The target is acyl-CoA-binding protein from Anas platyrhynchos.

Target sequence: MFQAHLLRGTLTLSFFLHQADFDEAAEEVKKLKTRPTDEELKELYGFYKQATVGDINIECPGMLDLKGKAKWEAWNLKKGISKEDAMNAYISKAKTMVEKYGI

Starting minibinder sequence: SEEEELEGLSPEERARIRGVREELEKGLASDENYDPFDDEDEIERDYEIIVKILFKIYGGTPRFKRALEAILEKYKRRSLERLRRRRRQ

Folding the sequences together gives this model.
Amino acid sequence: MFQAHLLRGTLTLSFFLHQADFDEAAEEVKKLKTRPTDEELKELYGFYKQATVGDINIECPGMLDLKGKAKWEAWNLKKGISKEDAMNAYISKAKTMVEKYGI
Amino acid sequence: SEEEELEGLSPEERARIRGVREELEKGLASDENYDPFDDEDEIERDYEIIVKILFKIYGGTPRFKRALEAILEKYKRRSLERLRRRRRQ
Repeated sequence: MFQAHLLRGTLTLSFFLHQADFDEAAEEVKKLKTRPTDEELKELYGFYKQATVGDINIECPGMLDLKGKAKWEAWNLKKGISKEDAMNAYISKAKTMVEKYGI
Repeated sequence: SEEEELEGLSPEERARIRGVREELEKGLASDENYDPFDDEDEIERDYEIIVKILFKIYGGTPRFKRALEAILEKYKRRSLERLRRRRRQ
């Protein structure tokens, strides 16, 4: 009983804190003073889509959609990562970007 | 103008332009591909690359080349305007 109650409370708090931290991280990334490198942006985008949607669920875009293709590839590389792990990875990468580039 | 350049094209060339226009509309309409990291320099660079790719695939007359550049310039402007609008929010 005690462990089950504590675990349930921990899961509830963890879920709420993950979402709030994730939302804050996403807002801070929009405010970066300097554009990150393409590689850094691909990592952020891939984790963002994996965290919010899960495994990639669209076909690779056509050749005229250059940004769409690059974004698709970045998301596809994260296939199989749980939404929770992707949220944590996004938060970590976003904090690094804020430290590196400033708001 | 884009409309004037289209009038001087063969039926085959017009079909190619329509196909390009359709693909550009699909990309521009997709919310799944938009993100806050898009910037104006990257949009400019992407359209330069698209021009080179399409010339390599289709080749074409100078008239066709001008028509293709005109439509790509139109869609580049729409992309830039959408980005600017989102940044003001």

All structures and outcomes here come from comparing computed models of the complex, and none is measured.

## Variant 1

Problem: Is predicted binding up, down or flat after the binder mutations N33→K/D38→Y/D46→W?

Solution: Flat. The starting design has no reliable modelled placement on the target, and these changes to a loop and helix 3 do not supply one. With no contacts to compare, the start remains the incumbent, or best design so far.

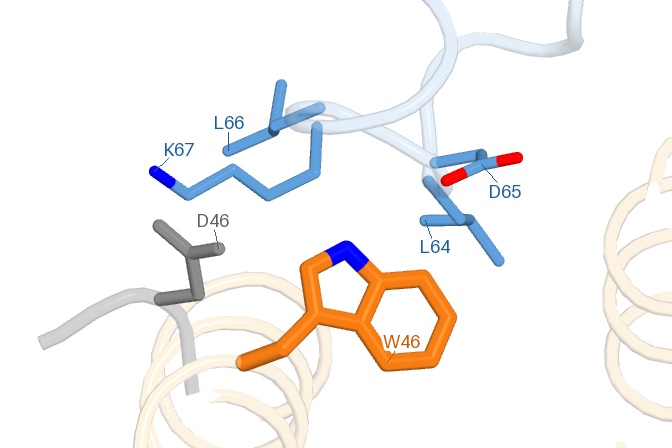
Binder D46→W is shown near target L64, D65, L66 and K67, with the old side chain gray, the new one orange and target residues blue. In every panel, a dashed line is a polar contact in that particular model; only those that persist from model to model count as bonds in the text.

## Variant 2

Problem: Would R14→Q/N33→E/I71→T be worth keeping for binding?

Solution: Yes, predicted binding improves greatly. The binder now docks convincingly, yet none of its new residues, Q14 in helix 2, E33 in the loop or T71 in helix 4, touches the target consistently. The contacts do not explain the gain, and all three mutations carry forward.

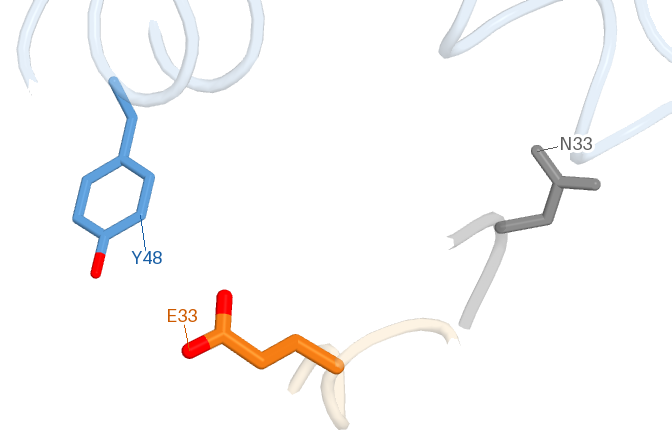
Binder N33→E is shown near target Y48, with the old binder laid onto the new pose.

## Variant 3

Problem: Would P36→L/D46→N/I53→M bind less well than the incumbent?

Solution: Probably, according to the prediction. Binder L36 in the loop and M53 in helix 3 gain packing against target K30 and M63 respectively, while position 46 stays against target L66. Elsewhere, binder D31 gains a salt bridge to target K49, but binder E42 loses its bridge to target K67. Added contacts need not mean a better interface, and the incumbent stays.

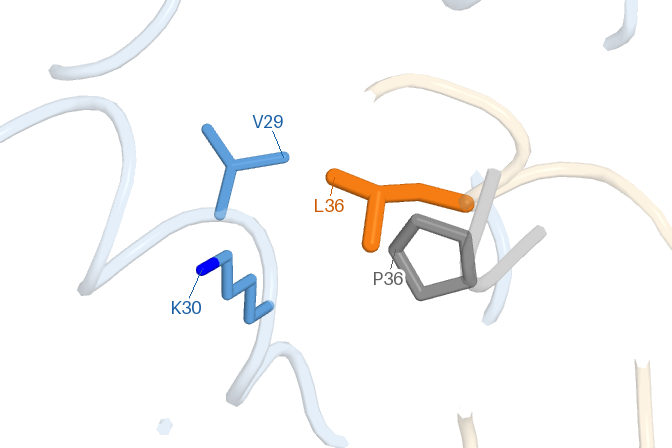
Binder P36→L is shown with target V29 and K30.

## Variant 4

Problem: Would E32→W/I50→W/I57→F lose grip on the target?

Solution: Yes, its predicted grip loosens sharply, leaving no credible docking. In the incumbent, E32 of helix 2 forms a salt bridge with target K71, while in helix 3, I50 rests against target L64 and L66 and I57 grazes target M63. The bulky aromatics may crowd these sites, though their effects cannot be separated.

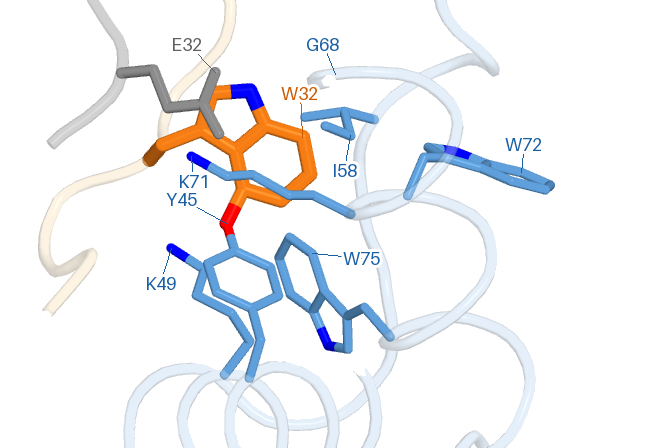
Binder E32→W is shown with target residues including Y45, K49 and K71.

## Variant 5

Problem: Does E32→K retain, exceed or fall short of the incumbent's binding?

Solution: It probably falls short in the prediction. Reversing the charge removes the salt bridge to target K71, and the binder shifts. Binder E33 gains a bridge to target K49, but binder F37 loses a backbone hydrogen bond to target R35. An acid plausibly suits the neighborhood of a lysine better, and E32 stays.

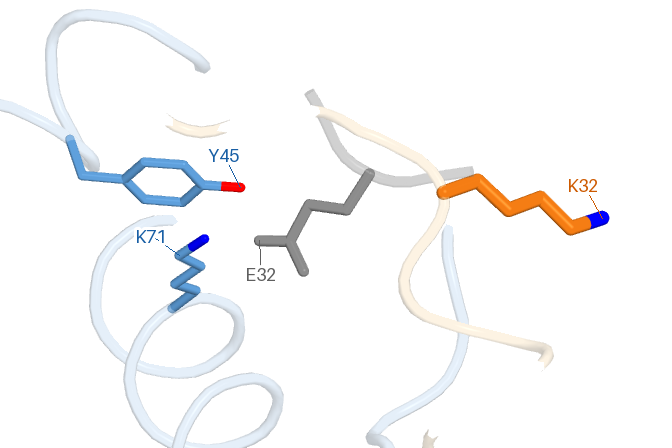
Binder E32→K is shown with target Y45 and K71.

## Variant 6

Problem: After D35→W, does the binder bind more or less avidly?

Solution: More avidly, the model suggests. This loop position gives up a salt bridge to target K71 but still lies against that lysine, and now also reaches target L44, Y45 and Y48. Binder P36 gains packing against target K30. The broad indole ring likely helps by covering nonpolar and aromatic surface, and W35 joins the incumbent.

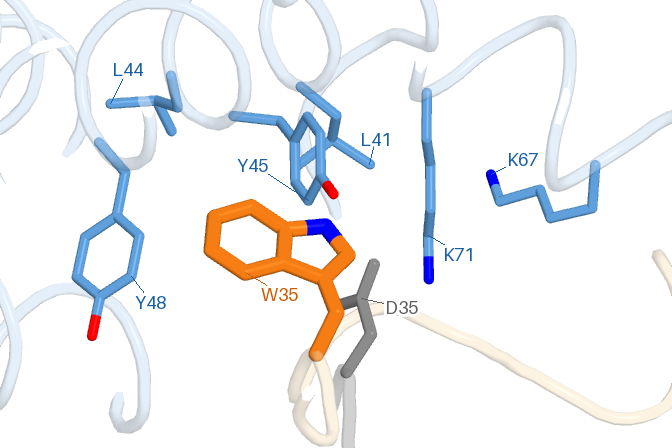
Binder D35→W is shown with target L41, L44, Y45, Y48, K67 and K71.

## Variant 7

Problem: Is binding up, down or flat after W35→F/F37→G/I50→V?

Solution: Predicted binding is about flat. Binder F35 still meets target L44, Y45 and Y48, and binder V50 still meets target L64 and L66. Glycine at loop position 37 loses packing against target V29, L32, P36 and L41 but keeps the backbone hydrogen bond to target R35. New packing by binder P36 and D39 may compensate. The incumbent stays.

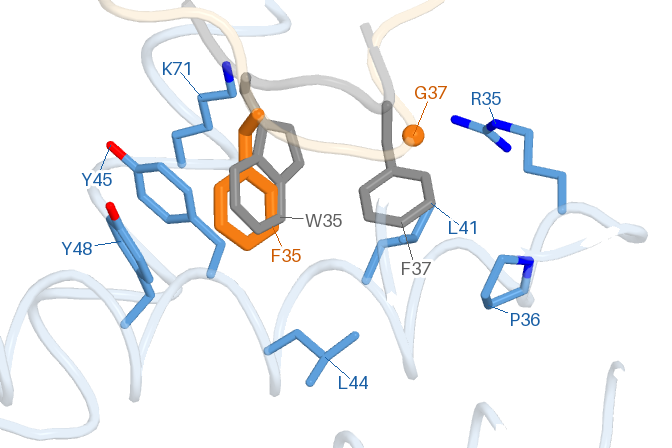
Binder W35→F/F37→G is shown with target residues including R35, L41, Y45 and Y48.

## Variant 8

Problem: Would E23→Q/S30→R/W35→D be worth adopting?

Solution: Not especially, as predicted binding barely changes. In helix 2, binder Q23 keeps contact with target L64, and R30 only brushes the target around G62. Binder D35 trades the aromatic packing for salt bridges to target K67 and K71. Charge pairing may offset the lost ring in this combination, but W35 remains in the incumbent.

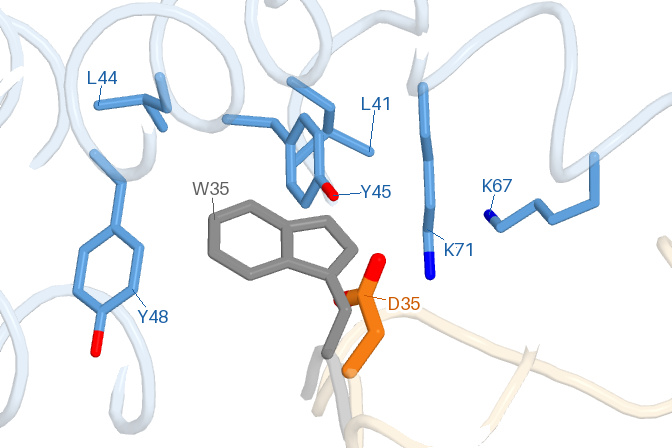
Binder W35→D is shown with target residues including Y45, Y48, K67 and K71.

## Variant 9

Problem: Would I57→K bind less well than the incumbent?

Solution: No, it is predicted to bind about as well. Either side chain only skims target M63, so this helix 3 position seems peripheral enough to tolerate a charge. Elsewhere, binder D31 gains a salt bridge to target K67 as binder E42 loses one to target R35. The mutation is not kept.

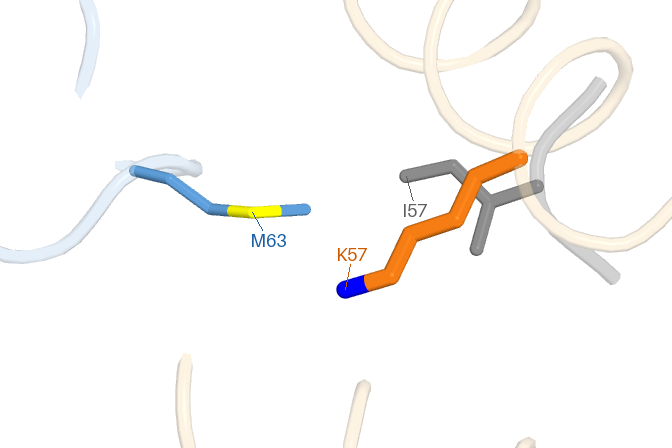
Binder I57→K is shown with target M63.

## Variant 10

Problem: Would D46→N alone loosen the binder's grip?

Solution: No, the modelled grip stays about the same. The similarly sized asparagine still sits against target L66, suggesting that the charge is dispensable. The binder shifts, gaining hydrogen bonds to target D65 and Y45 while its W35 leaves target L44 and Y48. The incumbent is unchanged.

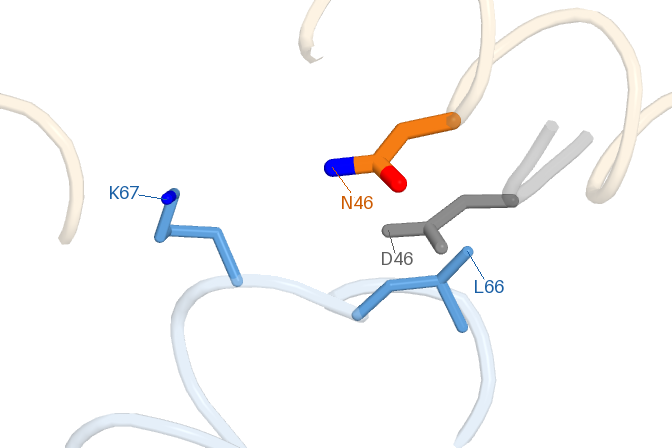
Binder D46→N is shown with target L66 and K67.

## Variant 11

Problem: Does F37→Q retain, exceed or fall short of the incumbent's binding?

Solution: It falls far short in the prediction, with no dependable placement. Binder F37 had covered a nonpolar patch of target V29, L32, P36 and L41. Since glycine was tolerated alongside other mutations, losing the ring may not be the whole cause. Placing a polar amide against that patch may carry its own cost.

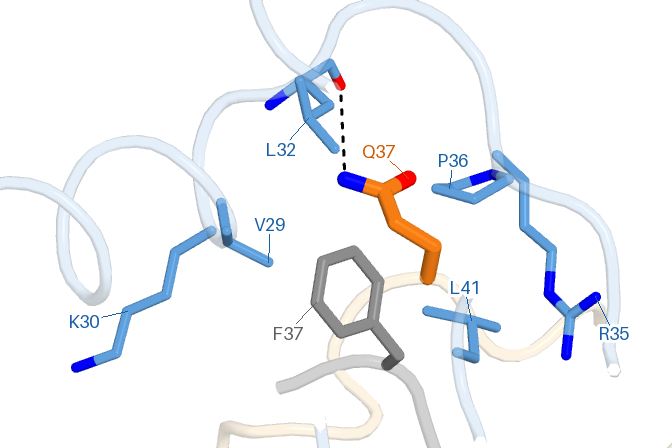
Binder F37→Q is shown with target V29, K30, L32, R35, P36 and L41.

## Variant 12

Problem: After E33→V/I49→Y/L54→N, is binding more or less avid?

Solution: Much less avid, by prediction, and the docking becomes uncertain. Binder E33 had only grazed target Y48, while I49 and L54 in helix 3 lay against target L66 and L64 respectively. A larger ring and a polar amide may fit those leucines poorly, but no single mutation can be blamed.

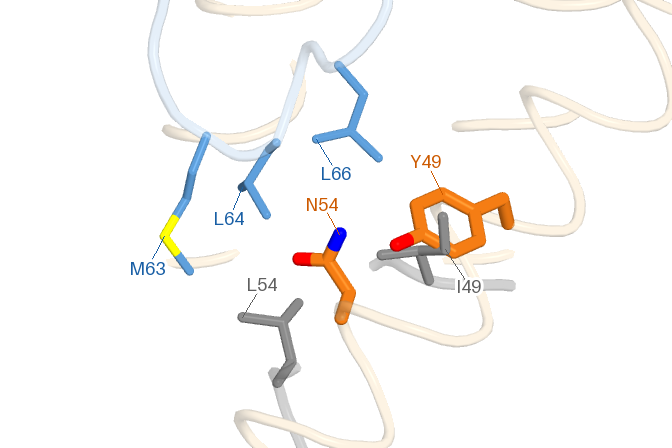
Binder I49→Y/L54→N is shown with target M63, L64 and L66.

## Variant 13

Problem: Is binding up, down or flat after W35→Y/D39→Y/E42→Y?

Solution: Far down in the model, which no longer settles on a complex. Binder D39 in the loop had formed a salt bridge with target R35, and E42 in helix 3 with target R35 and K67. Tyrosine cannot replace those charges, a plausible cause, although the smaller ring at binder position 35 may also matter.

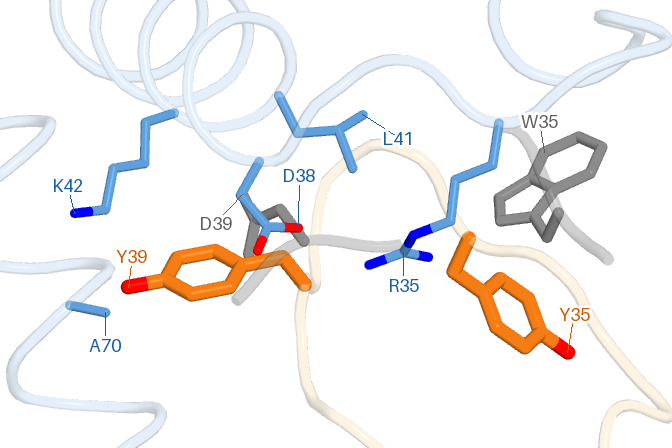
Binder W35→Y/D39→Y is shown near target R35, D38, L41 and K42, with the old binder laid onto the new pose.

## Variant 14

Problem: Would W35→F/F37→M/I50→M be worth keeping?

Solution: No, predicted binding declines steeply and no trustworthy docking remains. Binder F35 was tolerated in variant 7, which casts suspicion on the methionines or the combination. Though nonpolar, their flexible chains may fit poorly where binder F37 met target L32 and L41, and binder I50 met target L64 and L66.

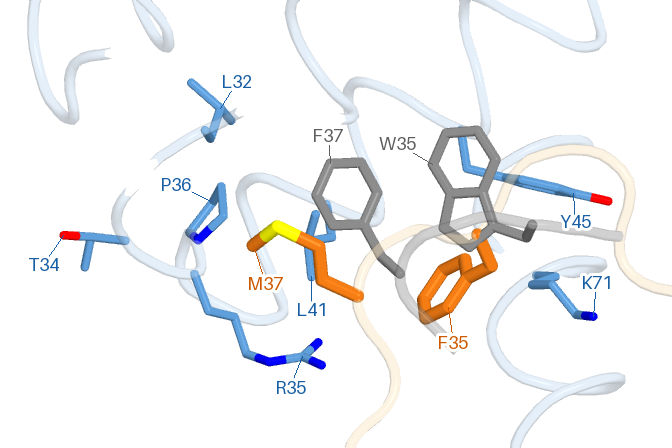
Binder W35→F/F37→M is shown with target residues including L32, P36, L41 and Y45.

## Variant 15

Problem: Would D46→I bind less well than the incumbent?

Solution: Yes, it is expected to bind far less well. Isoleucine keeps contact with target L66 and adds target K67, but binder I50 loses its packing against target L64. Because asparagine was tolerated here, the branched shape or nonpolar character is a likelier cause than the missing charge.

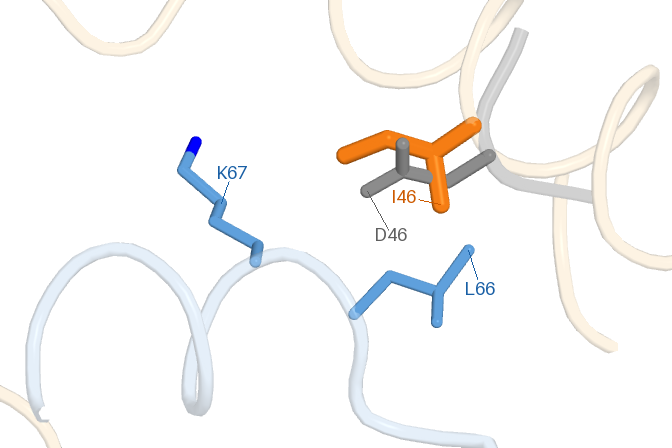
Binder D46→I is shown with target L66 and K67.

## Variant 16

Problem: Would D46→N/V51→A/R82→Q lose grip on the target?

Solution: No, its predicted grip tightens, and all three mutations are kept. Binder N46 stays against target L66, while positions 51 in helix 3 and 82 in helix 4 make no lasting target contact before or after. The binder shifts, so that its S30 gains a backbone hydrogen bond to target K71 and its E33 hydrogen bonds and packs with target Y45. Binder W35 leaves target L44 and Y48. D46→N alone was neutral, so one or both of the other mutations seem to contribute indirectly.

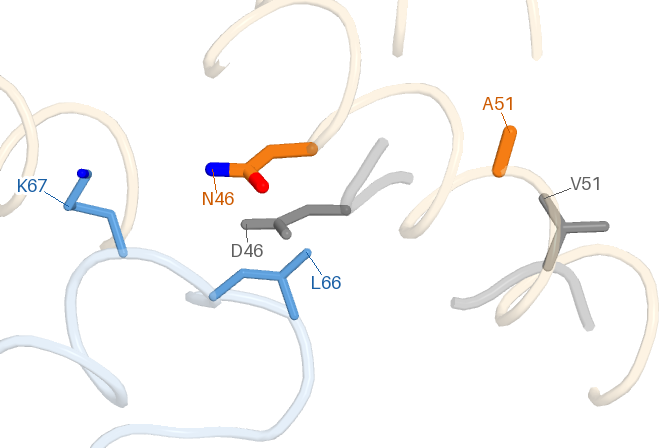
Binder D46→N/V51→A is shown with target L66 and K67.

## What the target favors

Variant 16 is the best overall, with a confidently modelled interface and far better predicted binding than the start. It carries R14→Q/N33→E/D35→W/D46→N/V51→A/I71→T/R82→Q.

Final sequence: SEEEELEGLSPEEQARIRGVREELEKGLASDEEYWPFDDEDEIERNYEIIAKILFKIYGGTPRFKRALEATLEKYKRRSLEQLRRRRRQ

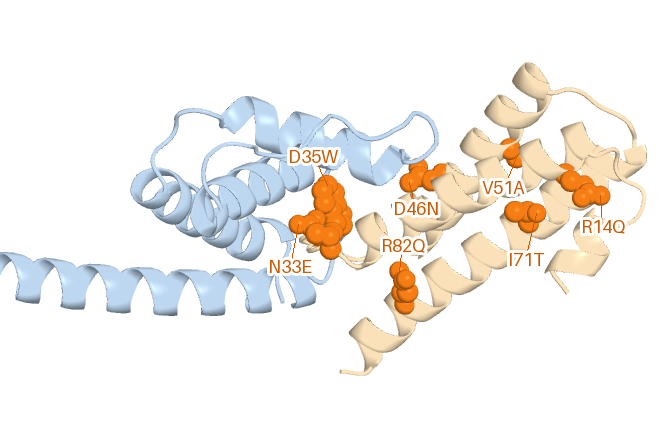
The final complex is shown with the target pale blue, the binder pale orange and side chains that differ from the start as orange spheres.

The predictions favor a binder loop that lays rings against the target's nonpolar and aromatic surface. Binder Y34 meets target Y45 and Y48, binder W35 and P36 meet target L41 and Y45, and binder F37 meets target L32, P36 and L41. Acids flank these rings, with binder E33 pairing with target K49 and K71, D39 with target R35, and E42 with target R35 and K67.

Along helix 3, the models favor aliphatic side chains at binder positions 49, 50, 53, 54 and 57, facing target M63, L64 and L66, although 57 also tolerates lysine. Binder position 46 does best with a small polar residue, aspartate or asparagine.

The predictions argue against binder glutamine at 37, isoleucine at 46 and probably lysine at 32. Less specifically, since these changes came in groups, they also discourage adding bulky aromatics to the contact face of helix 3 or removing the acids that pair with target R35.